# Design review: a nanobody against a Desulfosporosinus DUF3892 protein

The target was the DUF3892 domain-containing protein from Desulfosporosinus.

Target sequence: MGDYGIYKVRFNINHSKIREAQVYKIKDNTININESITMNRESIISKIYSHDSFVTLIKDPGGYLQKGAEVYIYQLCLEDYIKTEDNCIRTDYLGKLSEF

Starting nanobody (VHH), numbered sequentially along the chain: QVQLVESGGGLAKPGGSLRLSCVATGTIDGLYWMGWYRQAPGKDRELVAEIDNARIIEYADSVKGRFTISRDDAKNAVYLQMSDLKSEDTAVYYCNIVSGENVELLGPGDFYWGQGTRVTVSS

Co-folded model of the target and the binder:
């Protein structure tokens, strides 16, 4: 099982779903910035179903990185969505992450 | 041990331009992110622009289309070209490097900051 941080995202054209994410593996509450992973949406979902954990990575006002919110799969109308909260909207939602 | 030297700040008129430079000295192992932050009096420090090793760039919404970040890996330097300056851009600008294999997610870790360079935009 792995722990991952999502730092930046790339949406599809209408911003309803994440296409790709810039991801870092978290080990002992640290990341290695040399080892960025570009994960597509399907890989993120598959890893969550395999009991890997995903959190968002955010910057505090001082510019330092910290863990944000945990990412869940929310199934709505037999479709999976990745979200940090249950908002009952048919979109992915990871808060206010930067786009790349 | 990394030291950052900023330059290029100063006084500008609205609509003017400035180019900030930051050169890192010392040894930086591996990949690193470079960026610019700013802090106006009485306000929190905020991101202005960041560029990683793959040249993925993030800008604050307030500077998109006006500021351009670039890096020169041969010189370990990062630049901020500021155009169409506005009074709201008045701040101390800090350059920043994040490097290392073990960047702590709740502490200062491998974060390096310059001393800052003042930018004042006024008529």
């Amino acid at each position: 099982m792995g722990d991952y941080g999502i730092y930046k995202v790339r949406f599809n054209i209408n911003h309803s779903k994440i296409r790709e994410a810039q991801v870092y593996k978290i080990k002992d509450n640290t990341i290695n910035i040399n080892e960025s992973i570009t994960m597509n949406r399907e890989s993120i979902i598959s890893k969550i179903y395999s009991h890997d954990s995903f959190v968002t990575l955010i910057k505090d006002p001082g510019g330092y990185l910290q863990k944000g919110a945990e990412v869940y799969i929310y199934q709505l109308c037999l479709e999976d969505y990745i979200k940090t909260e249950d908002n009952c909207i048919r979109t992915d939602y990871l808060g206010k992450l930067s786009e790349f | 041990q990394v030291q950052l030297v900023e330059s290029g700040g100063g006084l500008a008129k609205p609509g003017g331009s400035l180019r900030l430079s930051c050169v890192a000295t010392g040894t930086i192992d591996g990949l690193y992110w470079m960026g610019w932050y700013r802090q106006a009096p009485g306000k929190d420090r905020e991101l202005v622009a960041e560029i990683d090793n793959a040249r993925i760039i993030e800008y604050a919404d307030s500077v998109k289309g006006r500021f351009t970040i670039s890096r020169d890996d041969a010189k370990n330097a990062v630049y901020l070209q500021m155009s169409d300056l506005k009074s709201e851009d008045t701040a101390v600008y800090y350059c920043n490097i994040v490097s290392g294999e073990n960047v702590e997610l709740l502490g200062p870790g491998d974060f390096y900051w310059g001393q800052g360079t003042r930018v004042t935009v006024s008529s």

Every structure and effect on binding described here was predicted by a model, not measured.

## 1. D52Y, F111I

With D52Y in CDR2 and F111I in CDR3, the modelled interface deteriorated relative to the starting design, the first template. An acid became aromatic and an aromatic became aliphatic, but neither design docked reliably, so contacts could not explain the result.

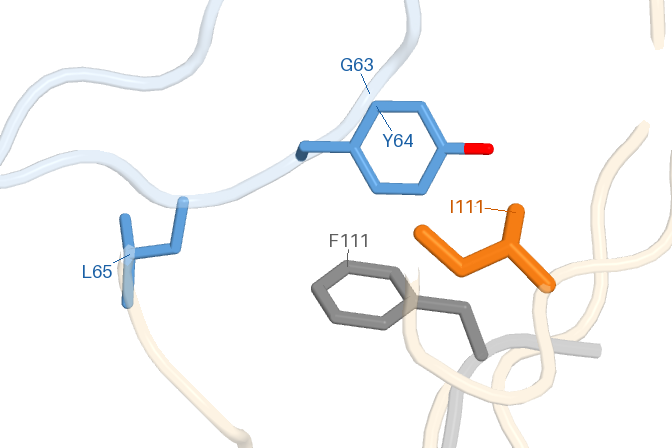
F111I beside target G63, Y64 and L65, with the old side chain gray, the new one orange and target residues blue. Throughout, dashed lines are the polar contacts of just the one model drawn; the text follows the consensus of the predictions, so the two can differ.

## 2. G30R, V103W

The variant carrying G30R in CDR1 and V103W in CDR3 saw its modelled interface deteriorate. Adding a positive charge and a large ring left the binder's placement uncertain, and the template was kept.

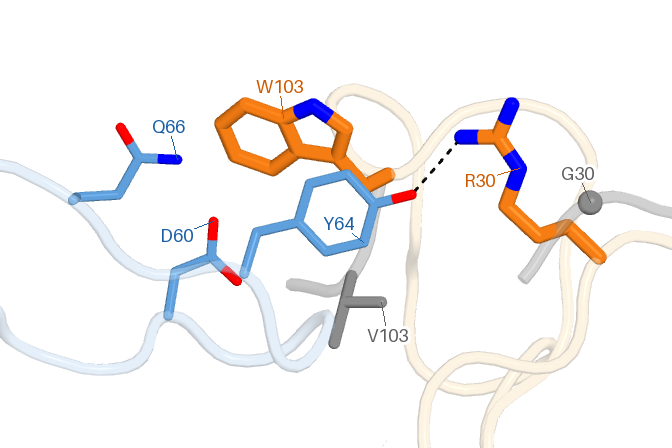
V103W and G30R with target D60, Y64 and Q66, the old binder laid onto the new pose.

## 3. N102Q, L105T, F111A

N102Q, L105T and F111A, all in CDR3, made the modelled interface deteriorate. They lengthened an amide and trimmed two hydrophobic side chains. No trustworthy pose existed to show what this cost, and the mutations were dropped.

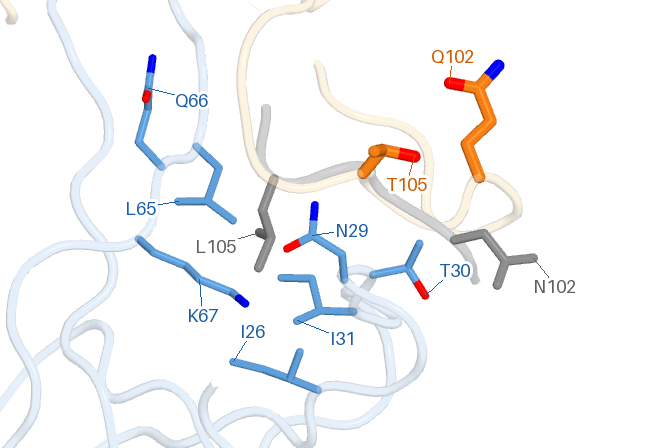
L105T and N102Q near target I26, N29, T30, I31 and L65.

## 4. G30Y, L31N

G30Y and L31N in CDR1 left the modelled interface essentially unchanged. Placing an aromatic ring next to a new polar side chain did not settle the binder on a site, so the starting design remained the template.

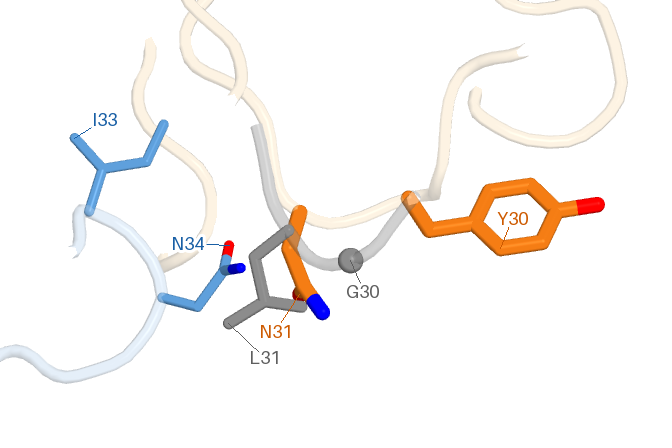
L31N and G30Y beside target I33 and N34.

## 5. L106G, F111Y

When L106G and F111Y were introduced into CDR3, the modelled interface improved greatly. A well-defined pose appeared for the first time. Binder G106 formed a backbone-to-backbone hydrogen bond with target L65, while binder Y111 lay against target Y64 and also hydrogen-bonded to the backbone of target L65.

Glycine probably let CDR3 approach this target strand closely, and tyrosine offered a hydroxyl that phenylalanine lacked. The mutations came together, so neither could be credited alone. This variant became the template.

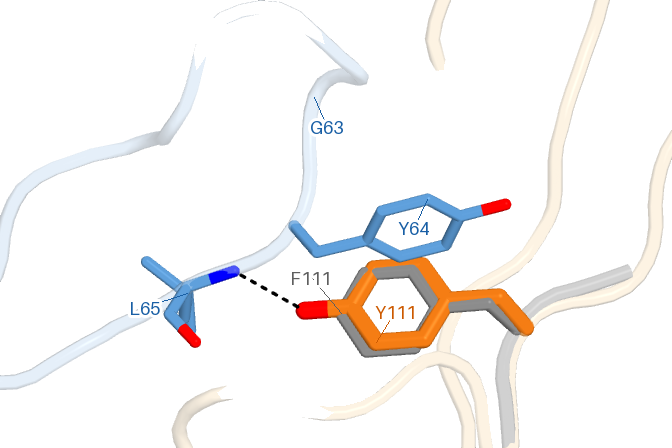
F111Y with target G63, Y64 and L65.

## 6. Y32F, E58I, L105Y

Y32F in CDR1, E58I in CDR2 and L105Y in CDR3 caused the modelled interface to deteriorate sharply. The pose became unreliable. In the template, binder Y32 only grazed target I33, and binder E58 hydrogen-bonded to target S98. Binder L105 sat among target I26, N29, I31, L57, L65 and K67.

Tyrosine may have been too bulky and polar for that largely hydrophobic pocket, although isoleucine at binder position 58 also gave up side-chain hydrogen bonding. Variant 5 stayed as the template.

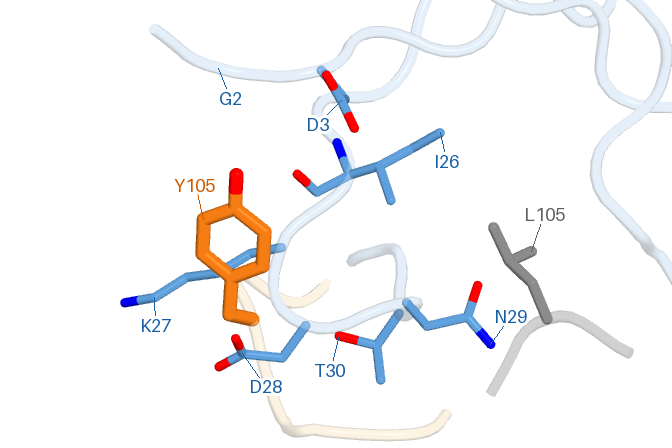
L105Y near target I26, K27, D28, N29 and T30, the variant laid onto the earlier design's pose.

## 7. G30A, W33Q

After the CDR1 mutations G30A and W33Q, the modelled interface deteriorated severely. Binder W33 had covered target Y7, Y24, I33 and L65 and hydrogen-bonded to Y24, whereas glutamine merely brushed target I33 and K59. Alanine lost the glycine's faint contact with target N34.

Binder N53 gained a hydrogen bond to target N34 as binder L31 lost one, among other shifts. Removing the broad indole surface seemed the likelier cause of the decline, and both mutations were discarded.

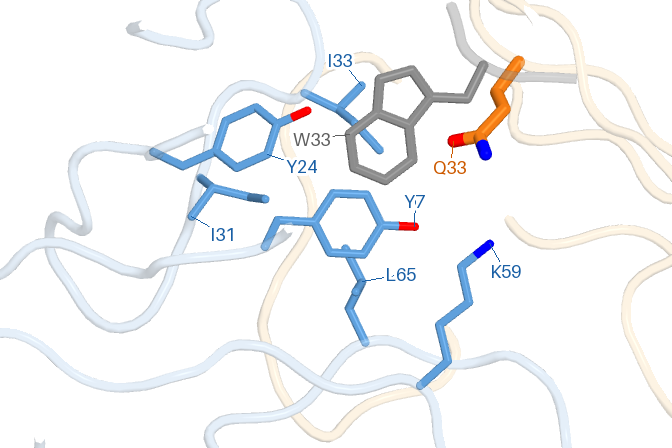
W33Q among target Y7, Y24, I33, K59 and L65.

## 8. E101N, L105W

This variant combined E101N and L105W in CDR3, and the modelled interface deteriorated. Binder N101 kept the glutamate's contact with target N32 and added hydrogen bonds to target N32 and N34. Binder W105 touched the same pocket residues as leucine and still hydrogen-bonded to target N29, but the backbone pairing with that residue was gone.

Binder P108 also left target Y64. The larger ring may have displaced CDR3 enough to outweigh the new bonds. The template did not change.

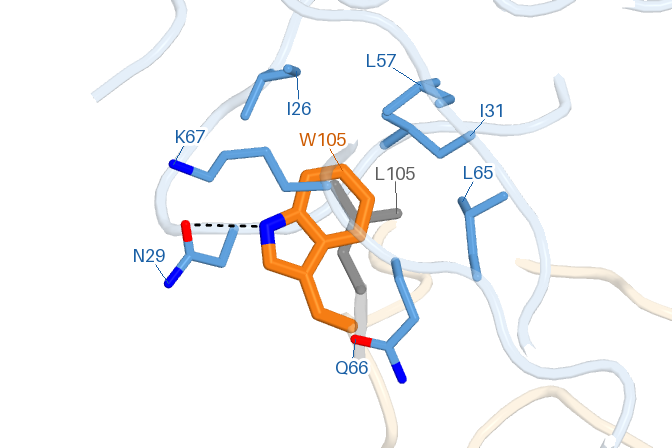
L105W with target I26, N29, I31, L57, L65 and K67.

## 9. W33I, E104I, Y111F

With W33I in CDR1 and E104I and Y111F in CDR3, the modelled interface deteriorated. Isoleucine at binder position 33 reached only target I33, and binder I104 lost the glutamate's hydrogen bond to target N29. Binder F111 rested on target G63 and Y64 but no longer bonded to the backbone of target L65.

Each mutation removed a hydrogen-bonding group, so any could have contributed. None was carried forward.

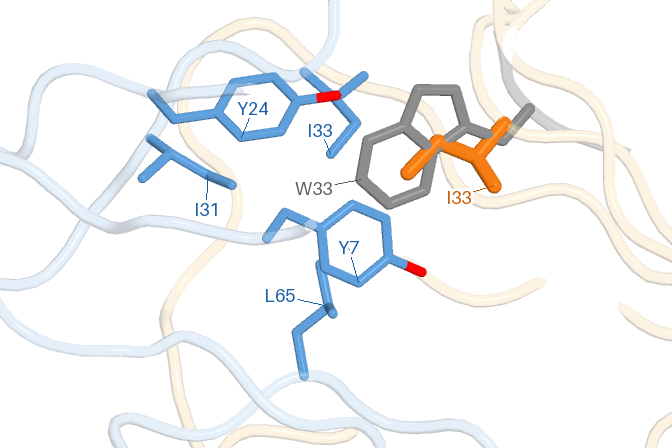
W33I beside target Y7, Y24, I31, I33 and L65.

## 10. W33Q, G106R

Pairing W33Q in CDR1 with G106R in CDR3 made the modelled interface deteriorate drastically. The binder no longer docked reliably. It lacked the tryptophan that had covered target Y7 and Y24, and carried a long, charged side chain where glycine had paired with target L65.

Variant 7 had retained a pose despite W33Q, which suggested that arginine did further harm. The template was retained.

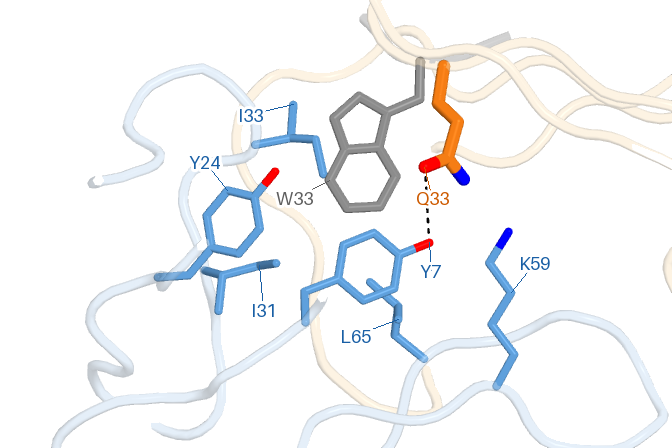
W33Q with target Y7, Y24, I31, I33, K59 and L65.

## 11. E50G, V98I, G106Y

E50G in CDR2 came with V98I and G106Y in CDR3, and the modelled interface deteriorated steeply. No dependable pose remained. Binder E50 had formed salt bridges with target K8 and K59 and a hydrogen bond with target Y7, while binder V98 had leaned on target I33.

Losing the acid between two lysines and crowding the backbone pairing at binder position 106 were both plausible causes. All three mutations were set aside.

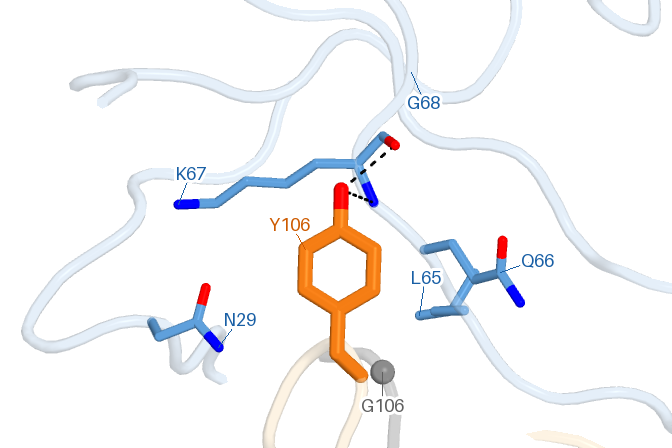
G106Y near target N29, L65, Q66, K67 and G68.

## 12. G30A, L31P, Y111L

Under G30A and L31P in CDR1, plus Y111L in CDR3, the modelled interface deteriorated. Binder position 30 still only skimmed target N34. Proline, which has no backbone NH and restricts loop shape, lost the packing and backbone hydrogen bond that binder L31 had made with target N34.

Binder L111 contacted target G63 and Y64 but, like phenylalanine earlier, lacked the bond to target L65. This was consistent with a useful role for the tyrosine hydroxyl. Variant 5 remained the template.

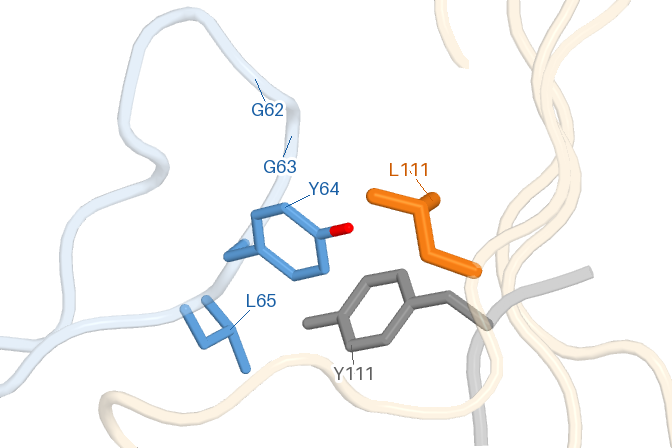
Y111L beside target G62, G63, Y64 and L65.

## 13. G30N, Y32N, P108S

G30N and Y32N in CDR1, together with P108S in CDR3, improved the modelled interface. The contacts offered little explanation. Binder N30 had no persistent partner, and binder N32 was as marginal as the tyrosine, just reaching target I33 and N34. Binder S108 lay against target Y64, as proline had.

A change in the loops' preferred shapes was one possibility. The variant became the template.

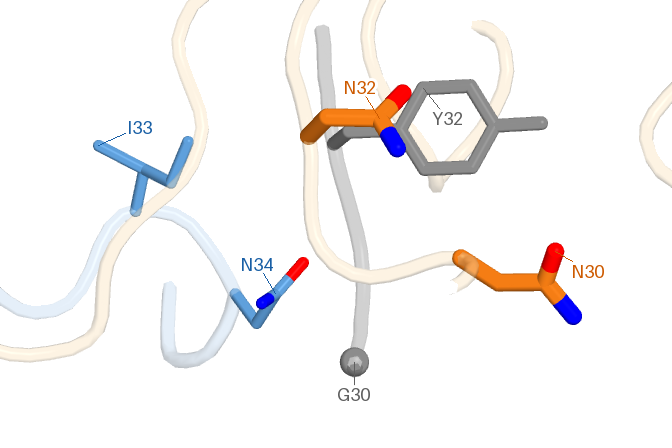
Y32N and G30N near target I33 and N34.

## 14. L31T, E58S, S99R, E101G

With L31T in CDR1, E58S in CDR2, and S99R and E101G in CDR3, the modelled interface improved. Binder T31 made a backbone hydrogen bond to target N34, where this template's leucine had no stable contact. Binder S58 touched and hydrogen-bonded to target K8, replacing the glutamate's link to target S98. Binder R99, like the serine, hardly reached target I33.

Binder G101 exchanged side-chain packing against target N32 for backbone hydrogen bonds to target I33 and N34. Glycine's flexibility may have helped CDR3 follow that loop, though no mutation was isolated. All four entered the template.

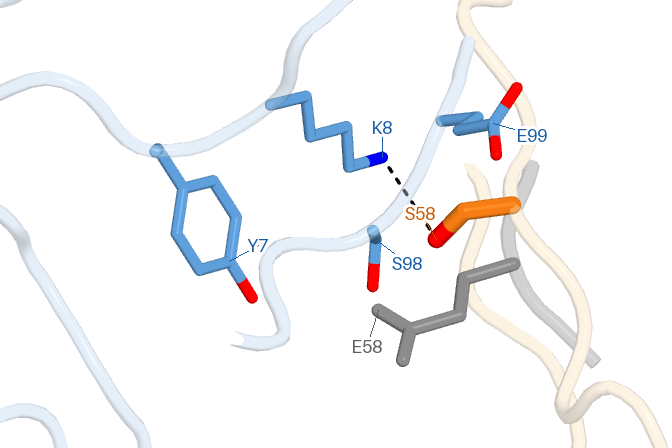
E58S with target Y7, K8, S98 and E99.

## 15. T31A, W33F, I56L, L105M

T31A and W33F in CDR1, I56L in CDR2 and L105M in CDR3 led the modelled interface to deteriorate. Binder A31 lost the bond to target N34. Binder F33 kept target Y7 and I33 as neighbours but lost target Y24, L65 and the hydrogen bond to the I33 backbone.

Binder L56 stayed on target F100 and added target K8, while binder M105 remained in its pocket, trading target L57 for Q66. The CDR1 losses seemed the likeliest cause, and the template was kept.

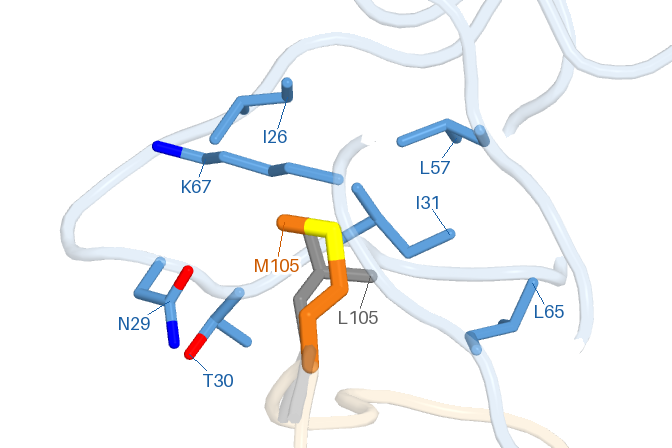
L105M among target I26, N29, I31, L57, L65 and K67.

## 16. G101E, S108P

G101E and S108P restored two starting residues in CDR3, and the modelled interface deteriorated. Binder E101 returned to target N32 and gave up the backbone bonds to target I33 and N34, while binder P108 maintained contact with target Y64.

New hydrogen bonds from binder T31 to target N34 and from binder W33 to target Y24 did not compensate. The result supported glycine at binder position 101, although proline's rigidity may also have mattered. Neither reversion was kept.

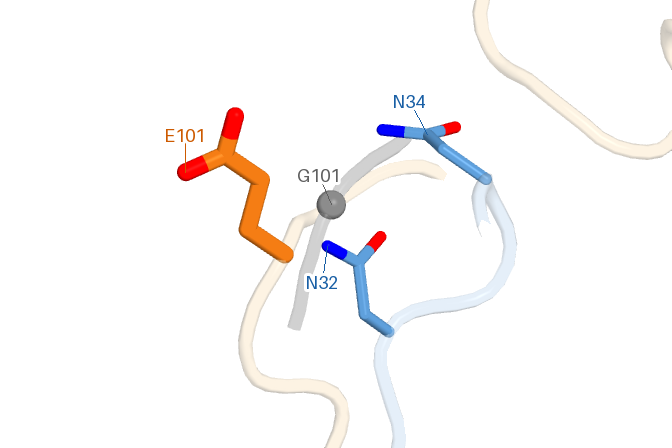
G101E beside target N32 and N34.

## The final design and what the target wants

Variant 14 was the best overall, with a modelled interface greatly improved over the start. It carried G30N, L31T, Y32N, E58S, S99R, E101G, L106G, P108S and F111Y.

Final sequence: QVQLVESGGGLAKPGGSLRLSCVATGTIDNTNWMGWYRQAPGKDRELVAEIDNARIISYADSVKGRFTISRDDAKNAVYLQMSDLKSEDTAVYYCNIVRGGNVELGGSGDYYWGQGTRVTVSS

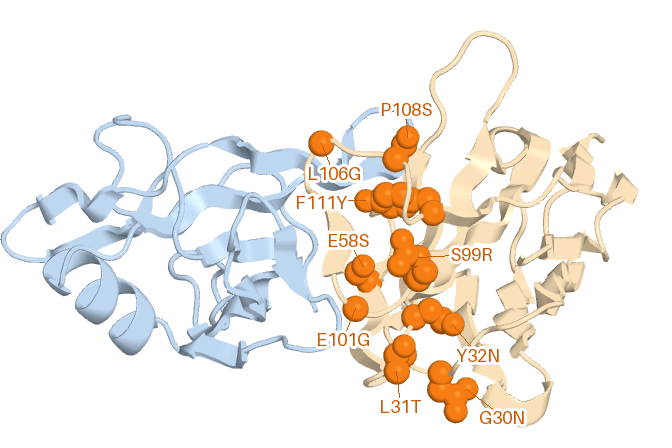
The whole final complex, with the target pale blue, the binder pale orange and side chains that differ from the start as orange spheres.

The predictions favored a CDR3 that paired its backbone with the target's: binder G101 with target I33, binder V103 with target I31, binder L105 with target N29, and binder G106 with target L65. They also favored leucine at 105 in the hydrophobic pocket, tryptophan at 33 across target Y7, Y24, I33 and L65, and tyrosine at 111 for both ring packing and hydrogen bonding.

Around this core, the preferred design kept an acid at binder position 50 between target K8 and K59, and placed a small polar residue at 58. Binder framework residues Y37 and W113 hydrogen-bonded to target K59 and Y64 respectively, but were never varied.

The predictions disfavored variants with large side chains at binder position 106, aromatics at 105, smaller replacements for W33, proline at 31, or loss of the E50 charge or Y111 hydroxyl. Every variant changed several residues, so these preferences remain inferences about predicted binding.